# Designing a minibinder against a B3 domain protein

## The target and its site

The target is a TF-B3 domain-containing protein from the flowering plant Amborella trichopoda.

Target sequence: MGEITCTLDNSNLMLLAECACDASKDGGYFNTLKRLGARKMSHVCEKTLTNTDRDRHQNKLSLPKDFMEKHVIPFLTDDERKRITEKGKGGGLPVVAYDEAGRTWDLVFKFWDSSENYVLIKEWKNIMEANNWKHNLSLCTFRFGWNGELCFAFRSE

The binder is a helical miniprotein of 89 residues.

Starting design: MLSFANSKENKKAEQIGKNFEKYLSRAEEAMKEYGIDDKEILKELEELKKDLEKAKKDGAKKFLKRMEKNDKKLKKVRRKLVYKAAKKQ

Predicted complex (target, then binder):
């Protein structure tokens, strides 16, 4: 069902309070997303890519746990939180990632209980290779649309 | 009594419709701002607008189901639009 969750109103208030970022500071790409209807943008996470993040055989991005738990997880719906912790073949939350070129990538957002780690998988190696990301990466989450799927925006630093 | 449940569902459907219209308008405004003159995207947006107006004549249950289909179409259009907007920057 395409229902709007009750967290939409709460998230809207929290996002407005947290959206102190000046759109002009972001310089275009994040502002382009906002102009096209991106809402509920999180704080920007600065991530230093590790050797494991760059390893195409691992094919995963580790997301900083403290950042995710403070700025992302509280704003997920209950269903979304269940999906990222769900084990097995159907586990994980499908998300759309946008790169600076405006290309879209299908990723899966998961929490791995064994390592207590948040990760993005599936097309991670593809987006990383397409962008030749090496050292540092900025990312945030946001939502499009009235029904608002979770999205990630990536920007190289 | 019976209308209470329908009334609550009707209010939800109305709000979703308003939000969808807002996003469609925002997409058209962005196309003008970034100088995107893509007839396929404009046609897809117009079809979504027409389908939304037709769906408003349905009951709330049918409207909400149709909006799920329309949301999938909007996601595809938005992906194209973001790509074209980024190229203009």
């Amino acid at each position: 069902m395409g229902e709007i969750t009750c967290t939409l109103d709460n998230s809207n208030l929290m996002l407005l309070a947290e959206c102190a970022c000046d759109a002009s500071k972001d310089g275009g790409y994040f502002n382009t997303l906002k102009r096209l209807g991106a809402r509920k943008m999180s704080h920007v996470c600065e991530k230093t890519l590790t050797n494991t993040d760059r390893d195409r055989h691992q094919n995963k991005l580790s997301l900083p746990k403290d950042f995710m738990e403070k700025h992302v997880i509280p704003f997920l719906t209950d269903d979304e939180r269940k999906r990222i912790t769900e084990k097995g073949k159907g586990g994980g939350l499908p998300v759309v990632a946008y790169d600076e070129a405006g290309r879209t990538w299908d990723l899966v957002f998961k929490f791995w209980d064994s390592s207590e780690n948040y990760v993005l998988i599936k097309e991670w190696k593809n987006i990383m290779e397409a962008n030749n990301w090496k050292h540092n990466l900025s990312l945030c989450t946001f939502r499009f649309g009235w029904n608002g799927e979770l999205c990630f925006a990536f920007r190289s630093e | 009594m019976l209308s209470f449940a329908n009334s609550k569902e009707n209010k939800k459907a109305e709000q979703i419709g308003k939000n969808f219209e807002k996003y469609l308008s925002r997409a058209e405004e962005a196309m003008k701002e970034y100088g995107i003159d893509d007839k396929e995207i404009l046609k897809e947006l117009e079809e979504l607008k027409k389908d939304l107006e037709k769906a408003k004549k349905d009951g709330a249950k049918k409207f909400l189901k149709r909006m799920e289909k329309n949301d999938k179409k909007l996601k595809k259009v938005r992906r194209k639009l973001v790509y074209k907007a980024a190229k203009k920057q």

The site on the target combines a helical stretch (Tyr29, Thr32, Leu33, Arg35, Leu36), strand residues (Val96, Tyr98, Gly102 to Thr104, Asp106) and loops that include Gly37, Ala101, Phe144, Trp146, Asn147 and Glu149. The binder faces it with helices 1 and 3. All structures and outcomes here are computed rather than measured, with binding judged from predicted complexes and the scores of their interfaces.

Each trial makes a replacement in the incumbent, the best design so far, and is compared with it.

## Trial 1: R79M

Replacing Arg79 in binder helix 3 with methionine makes the design far inferior by the score. The arginine lies against the target's Thr104 and forms a salt bridge with Asp106. Methionine is also long and flexible, but it has no charge to offer the aspartate. The variant cannot be placed on the target with confidence, which suggests that this charge pair helps anchor the helix. Arg79 stays.

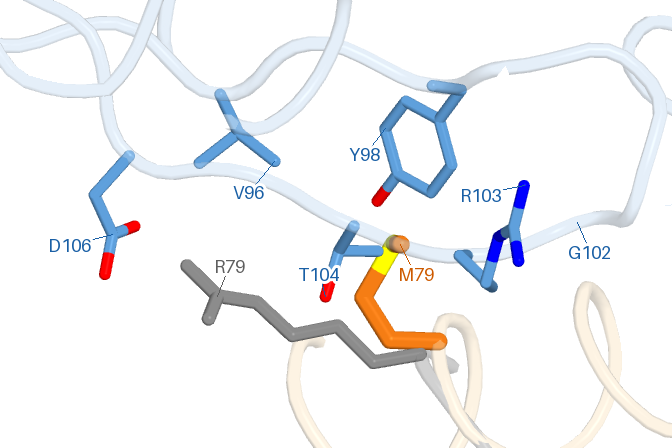
R79M laid onto the incumbent's pose near target Thr104 and Asp106, with the old side chain in gray, the new one in orange and target residues in blue. Dashes in these pictures mark polar contacts in a single prediction; the description keeps to bonds found in a majority of the models.

## Trial 2: L81A

With alanine in place of Leu81, also in helix 3, the binder is predicted to bind much more weakly. The leucine makes a hydrophobic contact with the target's Leu36, and the variant has no reliable pose. A methyl group may be too short to cover Leu36, or the leucine may also support the binder's own fold. Leucine is kept.

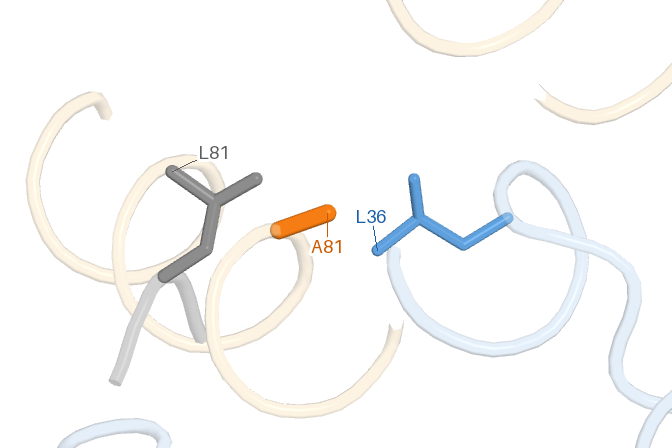
L81A beside target Leu36.

## Trial 3: V82H

Predicted affinity is lower when Val82 becomes histidine. From helix 3, the valine nestles among the target's Leu33, Leu36, Tyr98 and Gly102. A larger, polar ring is probably a poor fit for this mostly nonpolar hollow, although the variant's placement is too uncertain to show a specific clash. The incumbent keeps its valine.

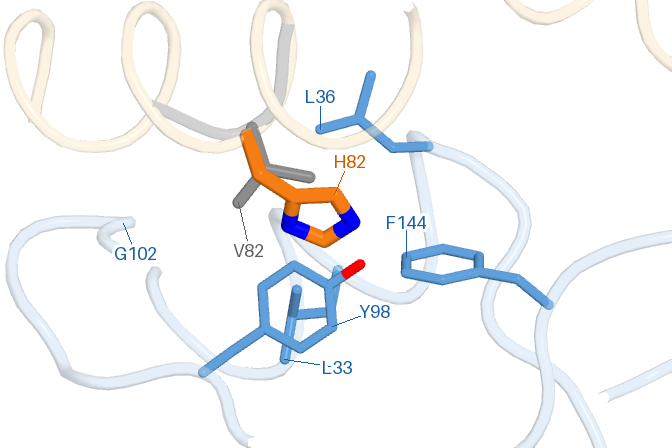
V82H laid onto the incumbent's pose among target Leu33, Leu36, Tyr98, Gly102 and Phe144.

## Trial 4: A86F

Phenylalanine at position 86, near the end of helix 3, makes the modelled interaction stronger. Alanine touches only the target's Ala101, whereas the ring also reaches Tyr29, Thr32, Leu33 and Gly102. It appears to fill a space between the target's helix and the turn around Ala101, burying nonpolar surface.

The rest of the interface adjusts. Binder Arg78 gains a salt bridge with target Glu149, and binder Ala85 meets Leu36. In helix 1, Tyr23 loses contact with target Gly37, Ala30 leaves Leu36, and Tyr34 gives up its hydrogen bond to Thr32. The A86F design becomes the incumbent.

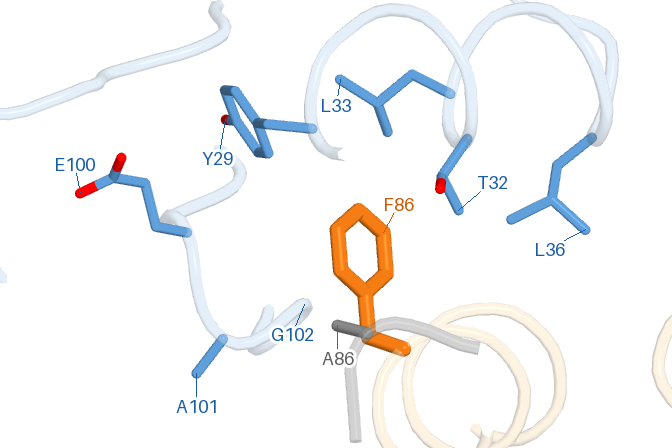
A86F with target Tyr29, Thr32, Leu33, Leu36, Ala101 and Gly102.

## Trial 5: R78I

The R78I variant, changed in helix 3, is inferior by the score. Arginine both rests on the target's Phe144 and pairs with Glu149. Isoleucine preserves the contact with the ring but cannot form the salt bridge, so the missing charge is the likely cost. Arg78 remains.

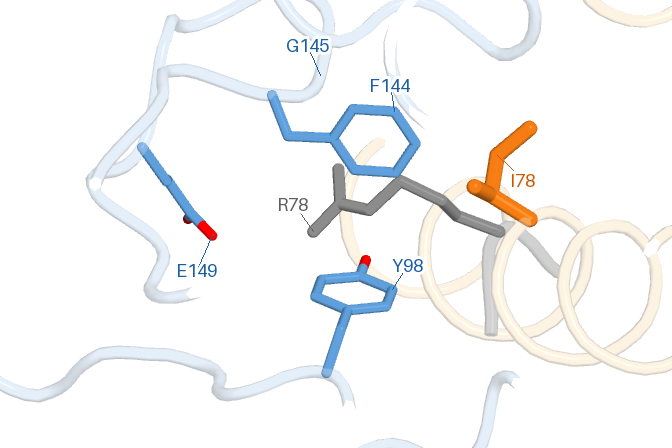
R78I near target Phe144 and Glu149.

## Trial 6: Y34F

Changing Tyr34 in helix 1 to phenylalanine gives a binder predicted to bind more tightly. Both rings sit against the target's Thr32, Arg35 and Leu36, and in the variant the binder's Phe86 also reaches Leu36.

The replacement removes only a hydroxyl, whose hydrogen bond to Thr32 disappeared in trial 4. Burying a polar group without a partner costs energy, so dropping it plausibly lets this cluster pack more comfortably. Y34F is carried forward with A86F.

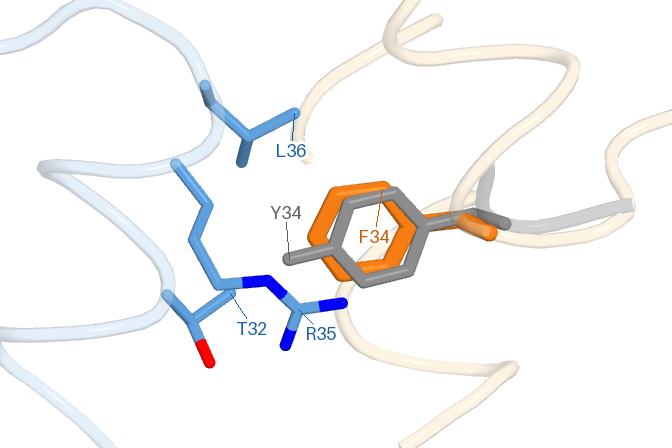
Y34F against target Thr32, Arg35 and Leu36.

## Trial 7: K12R

Predicted affinity is essentially unchanged by arginine in place of Lys12. Neither side chain makes a lasting contact with the target from this part of helix 1, and both are positive, so the interface has little reason to respond. The replacement is not adopted.

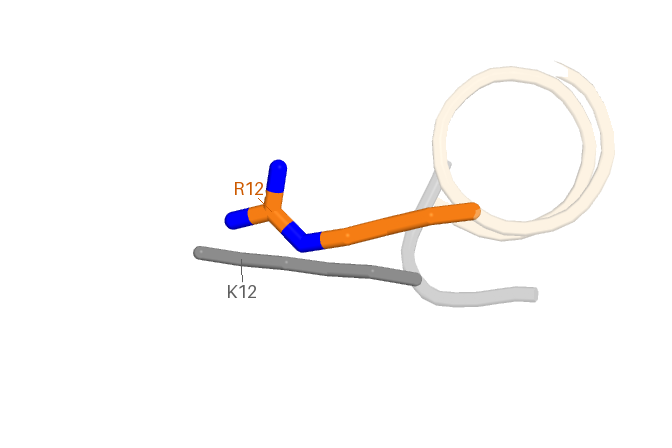
K12R, with no target residue near enough to be drawn.

## Trial 8: N19D

The design with aspartate for Asn19, in helix 1, is superior by the score. Asparagine leans on the target's Trp146, while aspartate forms a hydrogen bond with the neighbouring Asn147. A carboxylate is a good acceptor, which may favor the new pairing.

Nearby, binder Ile16 and Phe20 release Trp146, and binder Tyr23 shifts from target Gly145 to Phe144. The gain could come from the hydrogen bond, this repacking, or both. N19D joins the incumbent, now A86F/Y34F/N19D.

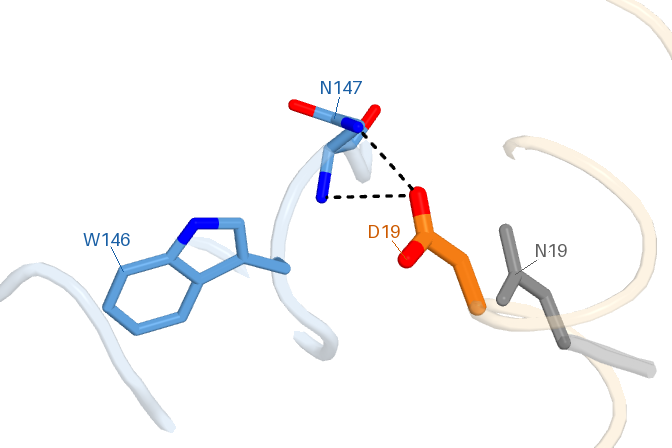
N19D beside target Trp146 and Asn147.

## Trial 9: Y23Q

The modelled interaction is about as strong with glutamine at position 23 as with tyrosine. This helix 1 side chain trades the target's Phe144 for Gly145, which binder Asp19 now touches too. The aromatic contact therefore seems dispensable, or is offset by the new ones. With no gain, Tyr23 stays.

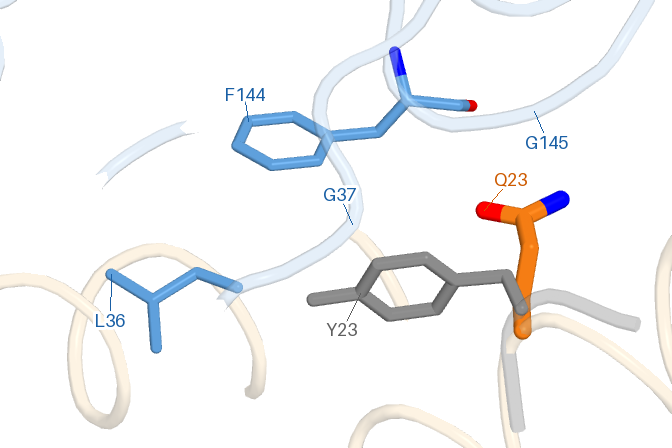
Y23Q near target Leu36, Gly37, Phe144 and Gly145.

## Trial 10: Y83L

Leucine in place of Tyr83 leaves the design level with the incumbent by the score. Either residue reaches from helix 3 to lie along the target's Arg103. Modest nonpolar contact is apparently enough here, with no evident need for the ring or its hydroxyl. Tyrosine is retained.

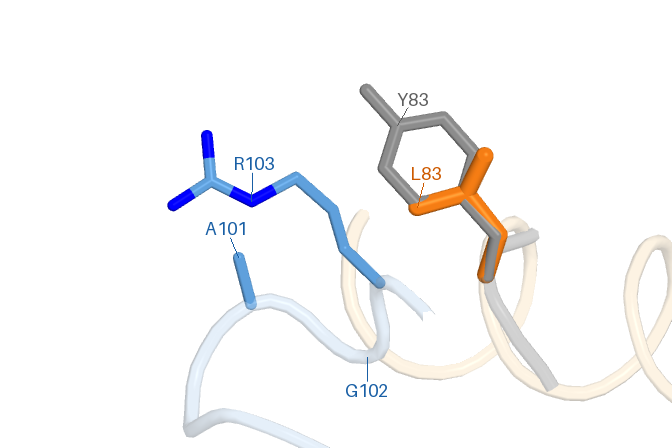
Y83L alongside target Ala101, Gly102 and Arg103.

## Trial 11: M67N

The M67N variant is predicted to bind about as tightly as the incumbent. Met67, in helix 3, touched the target's Trp146 in the starting design, but by now it has no consistent partner on the target, and asparagine finds none either. Binder Val82 picks up a contact with target Phe144, to no clear benefit. Met67 is left in place.

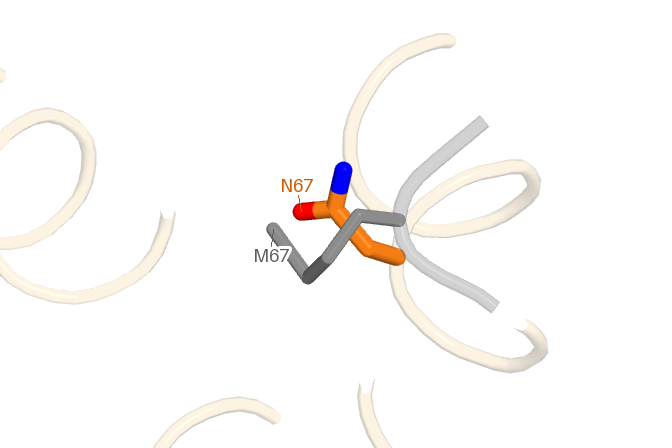
M67N, with no target residue within drawing range.

## Trial 12: E33K

The modelled interaction gets much weaker when Glu33 in helix 1 becomes lysine. Glutamate forms a salt bridge with the target's Arg35, whereas lysine brings a like charge and only grazes it. Binder Tyr23 also loses target Phe144 and binder Arg26 loses Gly37, although Val82 gains Phe144. Loss of attraction, added repulsion or both could explain the drop. The replacement is rejected.

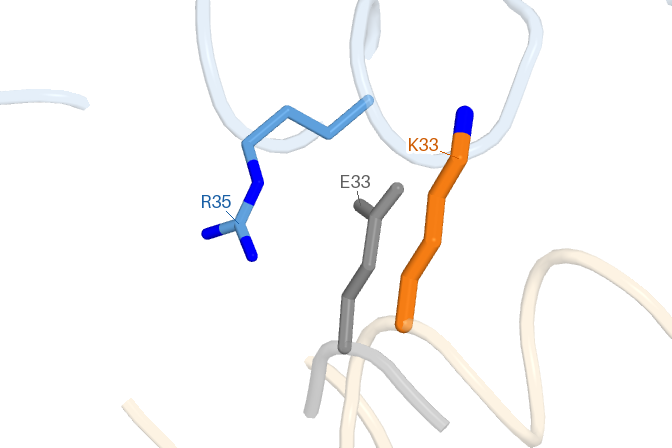
E33K facing target Arg35.

## Trial 13: Y23W

Tryptophan at position 23 lowers predicted affinity. The larger ring touches the target's Gly145 instead of Phe144. Binder Ile16, Asp19 and Phe20 settle against Trp146, while binder Lys75 loses its packing with Glu149.

Glutamine also gave up Phe144, without penalty, so that loss is unlikely to be the whole cause. Tryptophan's bulk may push the helices into a less favorable position, but the contacts do not settle the matter. Tyr23 is kept.

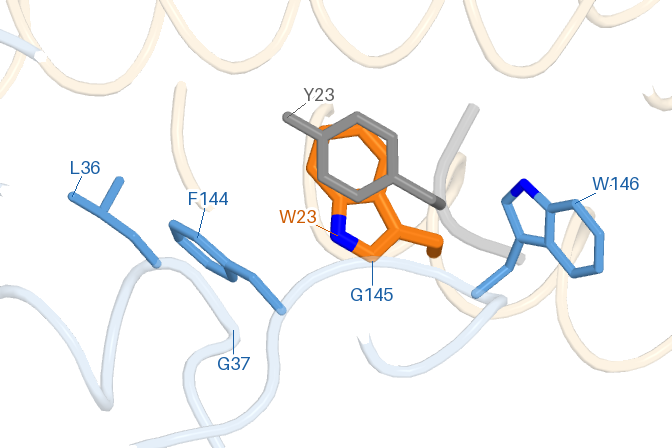
Y23W near target Gly37, Phe144, Gly145 and Trp146.

## Trial 14: E33L

Predicted affinity is far lower with leucine replacing Glu33. Leucine packs against the target's Arg35 but cannot form the salt bridge, and binder Arg26 again loses target Gly37. Since a neutral side chain and a positive one both carry a large penalty, repulsion alone cannot account for this position's sensitivity. The common factor appears to be the missing carboxylate. Glu33 remains.

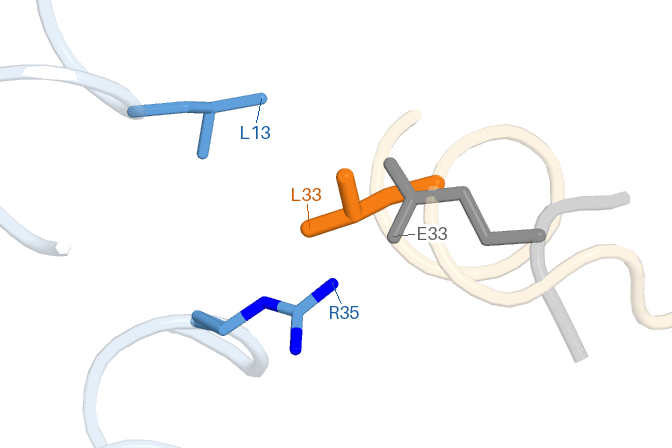
E33L with target Leu13 and Arg35.

## Trial 15: A85E

Glutamate in place of Ala85, in helix 3, yields a design that is far inferior by the score. The alanine's methyl group sits against the target's Leu36, and the variant has no dependable pose. Although target Arg35 is nearby, the likely effect is to force a larger, charged group into a close nonpolar contact. Alanine stays.

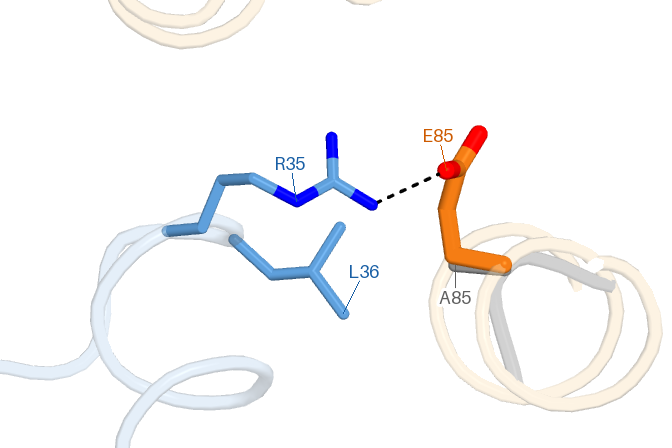
A85E next to target Arg35 and Leu36.

## The resulting design

The best design overall is A86F/Y34F/N19D. It is far superior to the starting design by the score, and its interface is predicted with confidence.

Final design: MLSFANSKENKKAEQIGKDFEKYLSRAEEAMKEFGIDDKEILKELEELKKDLEKAKKDGAKKFLKRMEKNDKKLKKVRRKLVYKAFKKQ

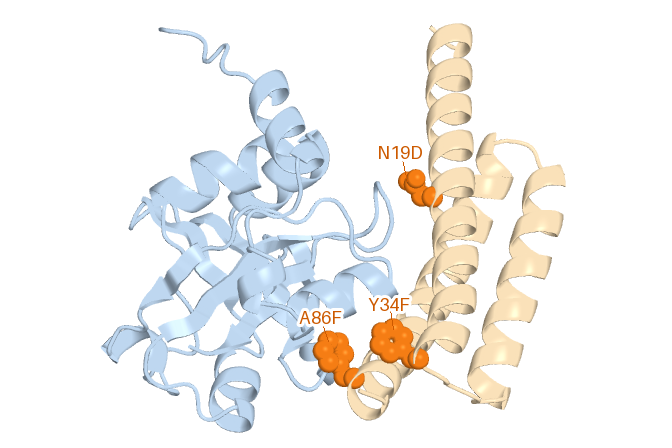
The whole final complex, with the target in pale blue, the binder in pale orange and the side chains that differ from the start as orange spheres.

## What this target wants from a binder

The predictions favor a nonpolar cluster around the target's Leu36. On the binder, this means phenylalanine at 86 reaching toward Tyr29 and Leu33, phenylalanine rather than tyrosine at 34, compact valine at 82 and small alanine at 85. Leucine is preferred to alanine at 81, although it is not among the final model's contacts.

Around this cluster, they favor complementary charges: binder Glu33 with target Arg35, binder Arg79 with Asp106, and binder Arg78 with Glu149, which Lys75 also pairs with. Aspartate at 19 adds a hydrogen bond to target Asn147. Binder positions 12, 67 and 83 tolerate the replacements tried, and 23 accepts glutamine.

The modelled results argue against removing the charges at 33, 78 or 79, putting larger polar side chains at 82 or 85, and enlarging position 23 to tryptophan.